Side-chain substitutions in a minibinder for a Selenomonas DUF3284 protein

The target was a DUF3284 domain-containing protein from Selenomonas, possibly a single domain of it, with the sequence: MDKQMVQVLSSIHFAERYEALCNQYSYNFRKRFVNYDNNHVLDIFREIGYQVKFHKRENFFQSVRKVGVYQFKYNISIKSGGVELIWYVMKNNKYYTGDIFSDLEYDLLNLKHRRSLPIFRNYEDLRGILTIAFRMYEDMTAAFLRVYREVSQEDESSVISP

The 65-residue starting binder had the sequence: MKSSYLAKFLAILEIFRSVYGTIDPKVQRGLRRFVDENPDKSLQEFFNLIEEFDDVDDFLDFIER

All structures and binding outcomes described here were computed rather than measured.

The first variant, D40→L, replaced an aspartate in a binder loop. Its original contacts were unknown, because the starting design could not be placed reliably on the target. Predicted binding strength was higher than for the starting design, and the variant became the current lead. L40 rested against target R114 and formed a backbone hydrogen bond to it. Leucine probably suited the hydrocarbon portion of the arginine side chain.

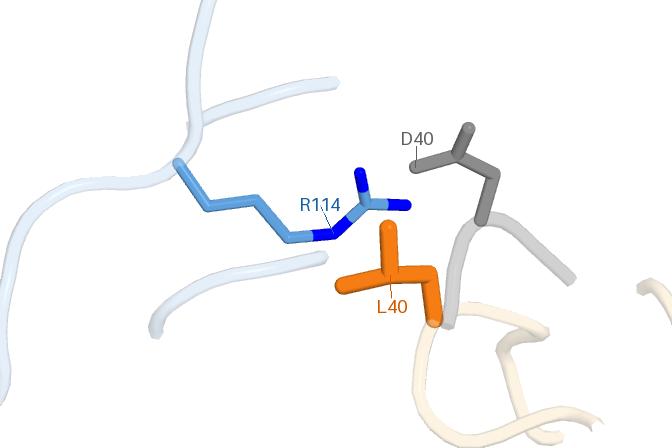
D40→L beside target R114, with the old side chain in gray, the new one in orange and the target in blue. Throughout, dashed lines are the polar contacts of just the one model drawn; the description keeps to bonds found in a majority of the models.

I15→M altered a residue in binder helix 1 that lay against target Y95. Incorporating it was predicted to reduce affinity. No dependable pose emerged, but the more flexible methionine may have fitted the tyrosine less snugly.

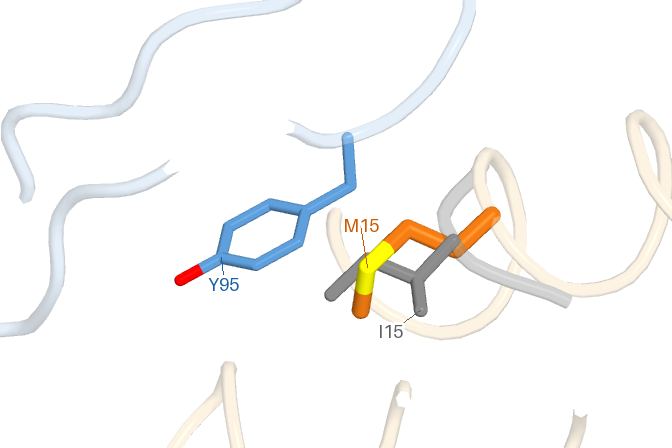
I15→M with target Y95.

Q44→K changed a glutamine in binder helix 3 that hydrogen-bonded to target Y95 and, through the backbone, to target D99. The prediction was a wash. K44 kept only the backbone bond, and binder S42 also lost its bond to D99. These two lost bonds were apparently dispensable, or offset by placing a positive charge near the aspartate.

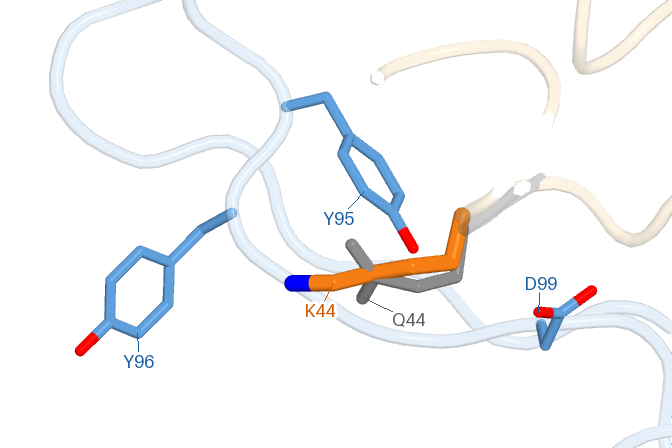
Q44→K with target Y95, Y96 and D99.

L6→G removed a side chain in binder helix 1 that pressed against target E58. Computed binding strength was far higher than for the current lead, which this variant replaced. G6 only grazed target E58 and F60. Glycine usually destabilizes a helix, but here the loss of bulk may have let the start of the helix settle more comfortably on the target.

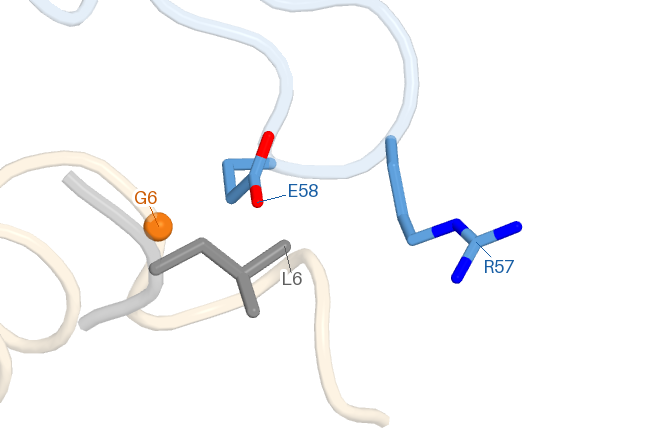
L6→G with target R57 and E58.

F47→H exchanged a ring in binder helix 3 that contacted target K94 and Y95. The model indicated little change in affinity. H47 kept the Y95 contact but not that with K94, and binder S18 lost its hydrogen bond to the Y95 backbone. A smaller, more polar ring seemed an adequate partner for the tyrosine.

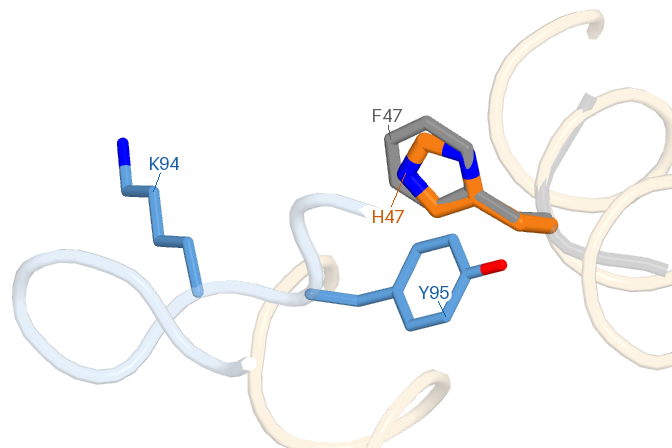
F47→H with target K94 and Y95.

R17→E reversed the charge of a residue in binder helix 1 that had no persistent target contact. It was predicted to be essentially neutral. E17 did not engage the target either, which probably explained the tolerance.

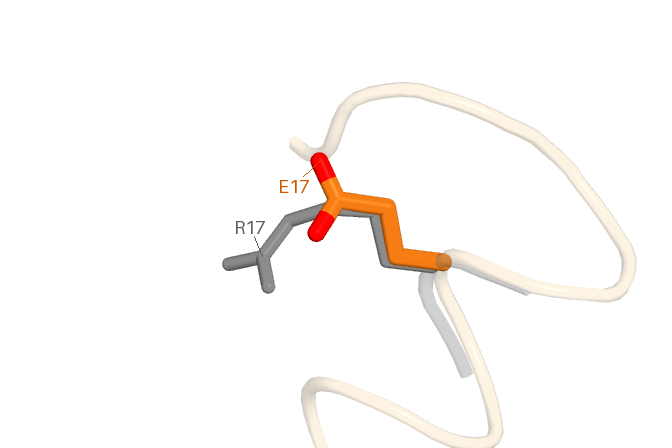
R17→E, with no target residue near enough to be drawn.

I15→F put an aromatic ring in place of the binder isoleucine lying against target Y95. Predicted binding strength fell far below that of the current lead. The complex could not be modelled with confidence, and the ring may have been too large for the space.

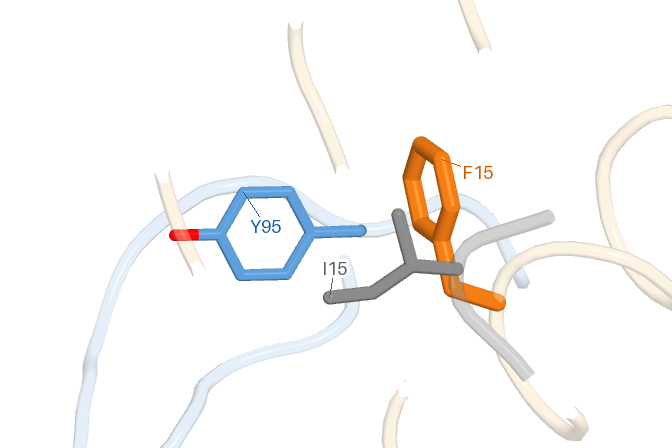
I15→F with target Y95.

F47→L made an aliphatic residue of the binder phenylalanine that contacted target K94 and Y95. This was expected to reduce affinity sharply. L47 still touched Y95, and binder E14 gained contact with target K73. Since histidine had also given up the K94 contact without penalty, a flat ring appeared to matter more here than hydrophobicity.

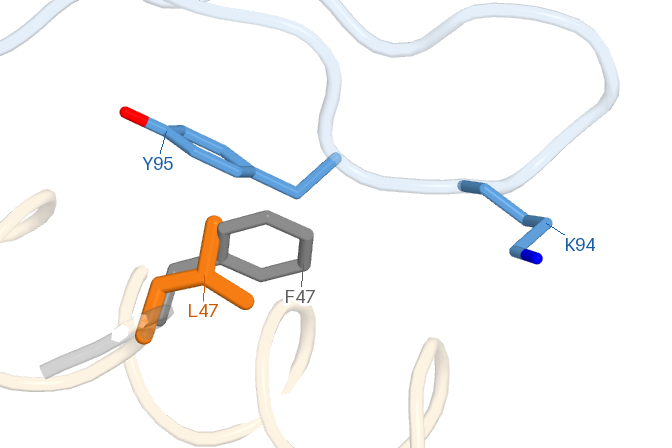
F47→L with target K94 and Y95.

L40→M altered the binder loop residue that rested on target R114 and bonded to it through the backbone. In the model it was neither a gain nor a setback. M40 preserved both interactions, suggesting that another flexible hydrophobic chain could do the same job.

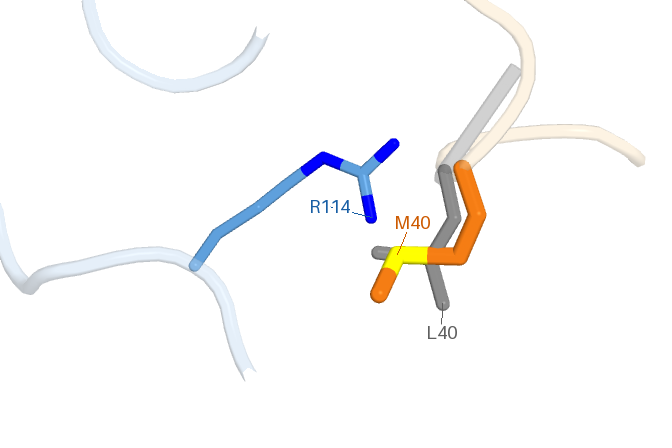
L40→M with target R114.

S18→R enlarged a serine in binder helix 1 that touched target K94 and hydrogen-bonded to the backbone of target Y95. Computed binding was much weaker than for the current lead, and no reliable pose was found. Arginine may have crowded the site while bringing a positive charge close to the lysine.

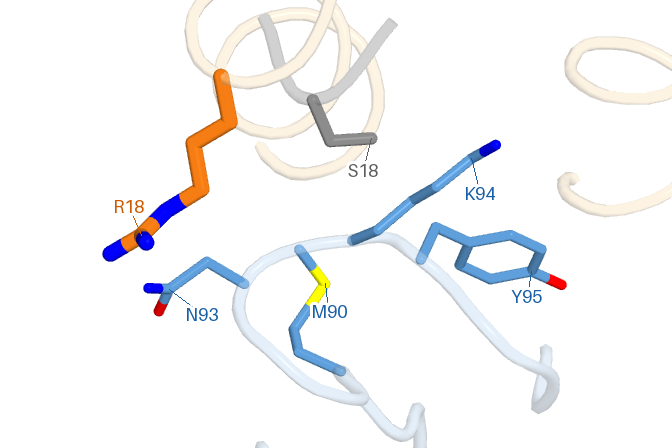
S18→R laid onto the earlier design's pose, with target M90, N93, K94 and Y95.

G6→E added an acidic side chain where the binder had only brushed target E58 and F60. Incorporating it was predicted to lower affinity. E6 made marginal contact with target E58 and K79, while binder L43 gained contact with target Y95 and binder S18 lost its bond to that residue's backbone. The added bulk, perhaps with repulsion from E58, was a plausible cause.

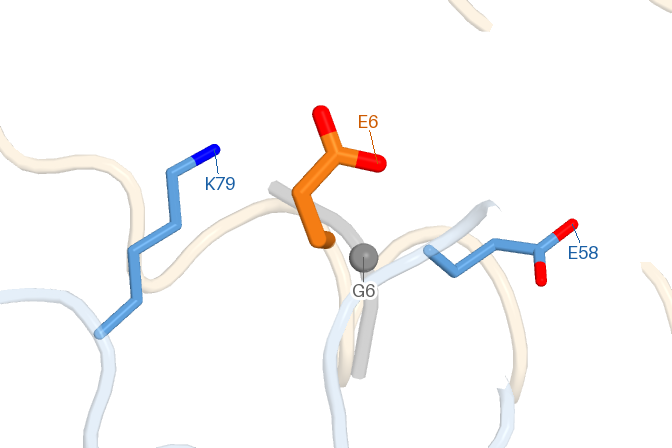
G6→E with target E58 and K79.

L40→I swapped the binder leucine that lay on target R114, and formed a backbone bond to it, for its isomer. The predicted result was a large setback. I40 had no lasting target contact, and binder K41 lay against R114 instead, bringing like charges together. Binder S42 left target D103, although binder L43 gained contact with target Y95. Unlike leucine and methionine, isoleucine branches at the β-carbon, which may have disfavored the required loop conformation.

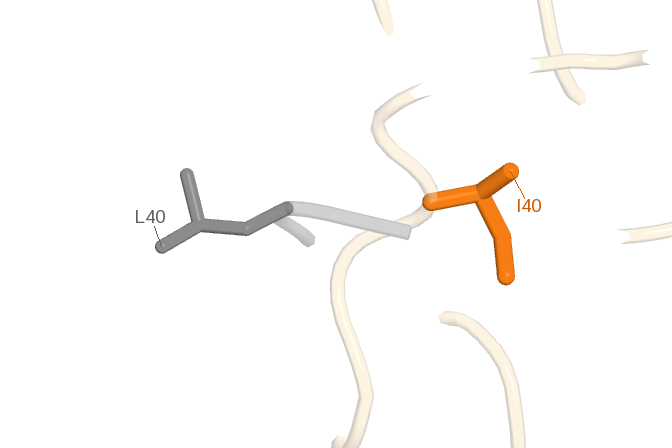
L40→I with the old binder laid onto the new pose, where no target residue is near enough to be drawn.

E51→W replaced a glutamate in binder helix 3 that formed a salt bridge with target K94. Modelled binding strength was far lower than for the current lead. W51 found no stable partner, and binder S18 lost its bond to the backbone of target Y95. The likeliest cause was the loss of a charge pair with nothing gained from the large ring.

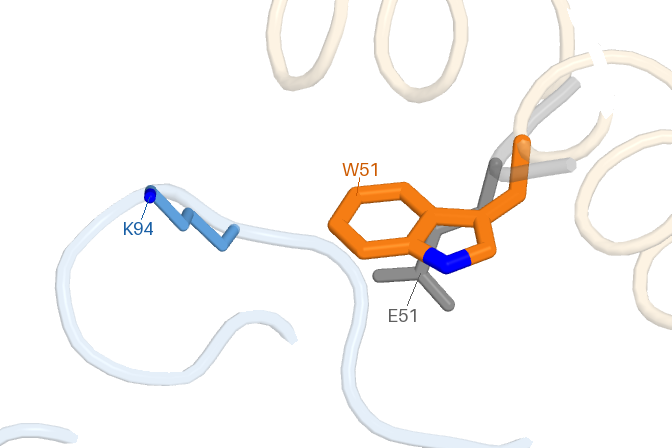
E51→W with target K94.

I15→P placed proline within binder helix 1, where isoleucine had contacted target Y95. It was predicted to cut affinity substantially. P15 touched target M90 and Y95, and binder E14, V19 and L43 gained contacts with target Q62, K94 and Y95, respectively. Binder S18, however, lost its interactions with both K94 and Y95. Proline lacks the amide hydrogen that a helix needs, so the new contacts may have reflected distortion rather than a better fit.

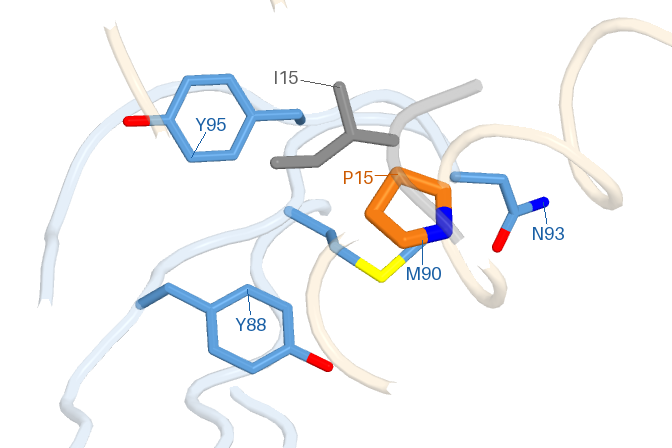
I15→P with target Y88, M90, N93 and Y95.

S3→K changed a loop residue near the binder's N-terminus that scarcely reached target K79. The computed outcome was about even. K3 formed a backbone hydrogen bond to K79, but a bond at this probably mobile end seemed to add little.

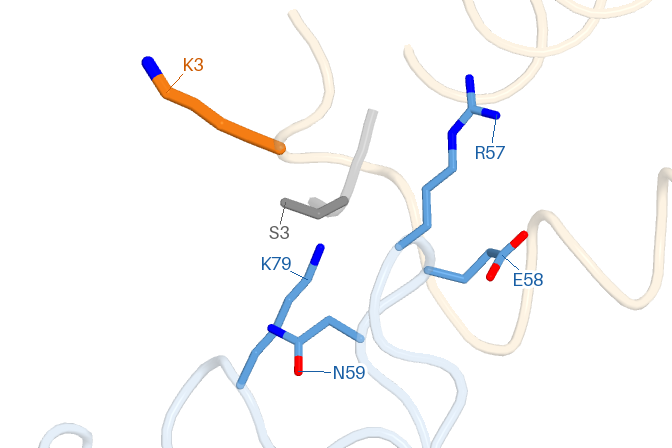
S3→K with target R57, E58, N59 and K79.

G6→H introduced a ring at the binder glycine that skimmed target E58 and F60. Predicted binding strength was far below that of the current lead. H6 hardly reached E58, and binder S18 lost its contacts with target K94 and Y95, while binder L43 gained one with Y95. Leucine, glutamate and histidine had all fared worse than glycine, pointing to size as the shared liability.

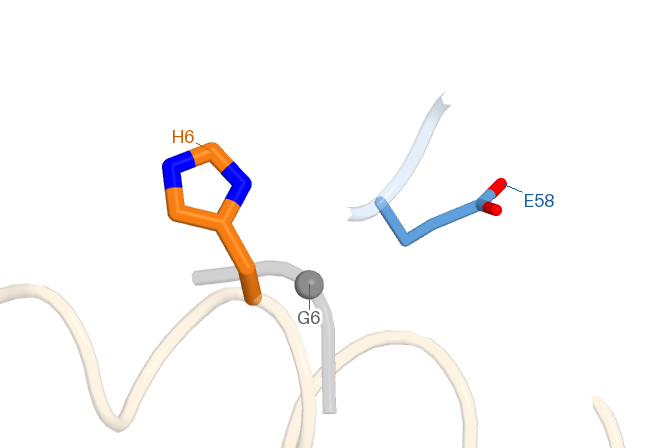
G6→H with target E58.

L43→K put a charge on a residue in binder helix 3 that nestled against target Y88 and D99 and formed a backbone hydrogen bond to D99. This was expected to weaken affinity greatly. The variant had no trustworthy pose. Burying a charge beside the tyrosine probably cost more than the nearby aspartate could repay.

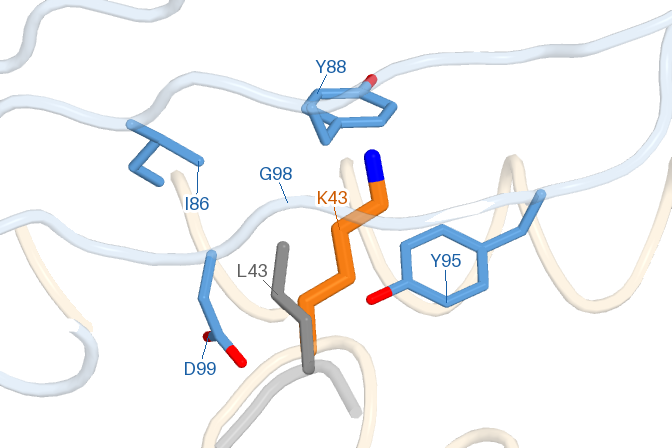
L43→K laid onto the earlier design's pose, with target I86, Y88, Y95, G98 and D99.

A11→G removed the methyl group with which this position in binder helix 1 met target Y88. It was predicted to be a major setback. G11 retained only faint contact with Y88, and binder S18 lost its bond to the backbone of target Y95. Glycine here probably sacrificed both a close hydrophobic fit and helix stability.

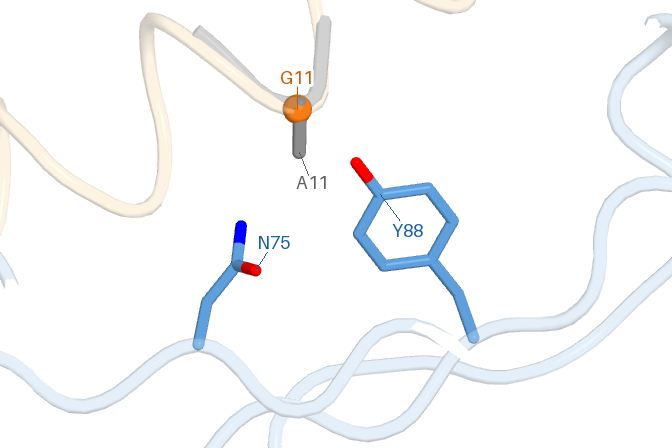
A11→G with target N75 and Y88.

Y5→S shortened a binder loop residue that had no consistent target contact. Predicted binding strength was higher than for the current lead, and the variant took its place. S5 hydrogen-bonded to target E84, suggesting that the short side chain positioned a hydroxyl where tyrosine could not. Binder S18 lost its bond to the backbone of target Y95 here too, so that loss alone was unlikely to explain the earlier setbacks.

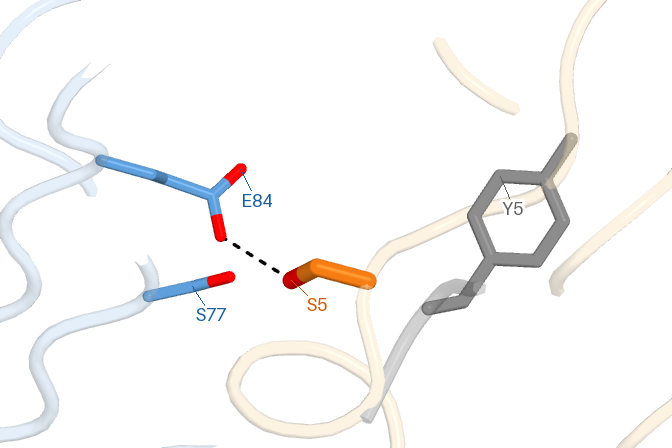
Y5→S with target S77 and E84.

The best design overall carried Y5→S + L6→G + D40→L. It had a confidently modelled interface and was predicted to bind far more strongly than the starting design. Its sequence was: MKSSSGAKFLAILEIFRSVYGTIDPKVQRGLRRFVDENPLKSLQEFFNLIEEFDDVDDFLDFIER

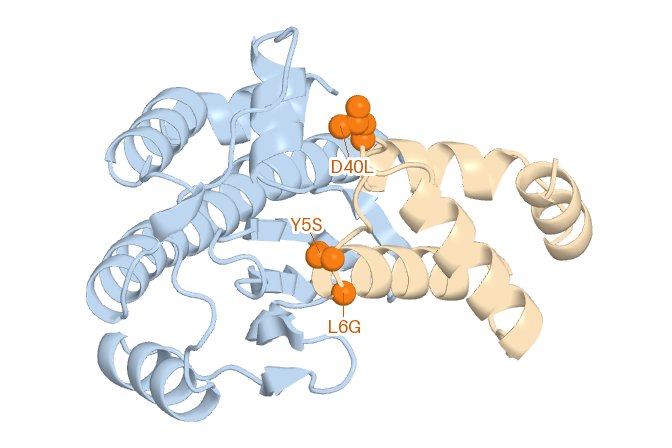
The whole final complex, with the target in pale blue, the binder in pale orange and the side chains that differ from the start as orange spheres.

The predictions favored closely fitted nonpolar side chains against the target's strand residues Y88 and Y95. Binder A11 and L43 met Y88, while I15 and F47 met Y95. Isoleucine outperformed every replacement tried at position 15, and position 47 appeared to need a ring, either phenylalanine or histidine. Beside target K94, a small residue at binder position 18 and an acidic one at 51 were preferred. Target R114 was best served by leucine or methionine at binder position 40, and the binder's N-terminal region by glycine at 6 and serine at 5, the latter bonding to target E84.

Other modelled contacts were not tested by substitution. Binder E14 and R32 formed salt bridges with target K73 and E58, respectively, and binder A7 and L10 lay on target F60. Binder K8 met target I100, and binder S42 engaged target D99 and D103. Among the tested positions, binder residues 3, 17 and 44 tolerated a change of charge. The predictions argued against bulk at binder positions 6 and 18, β-branching at 40, a positive charge at 43, removal of the acid at 51, and glycine at 11 or proline at 15 within the first helix.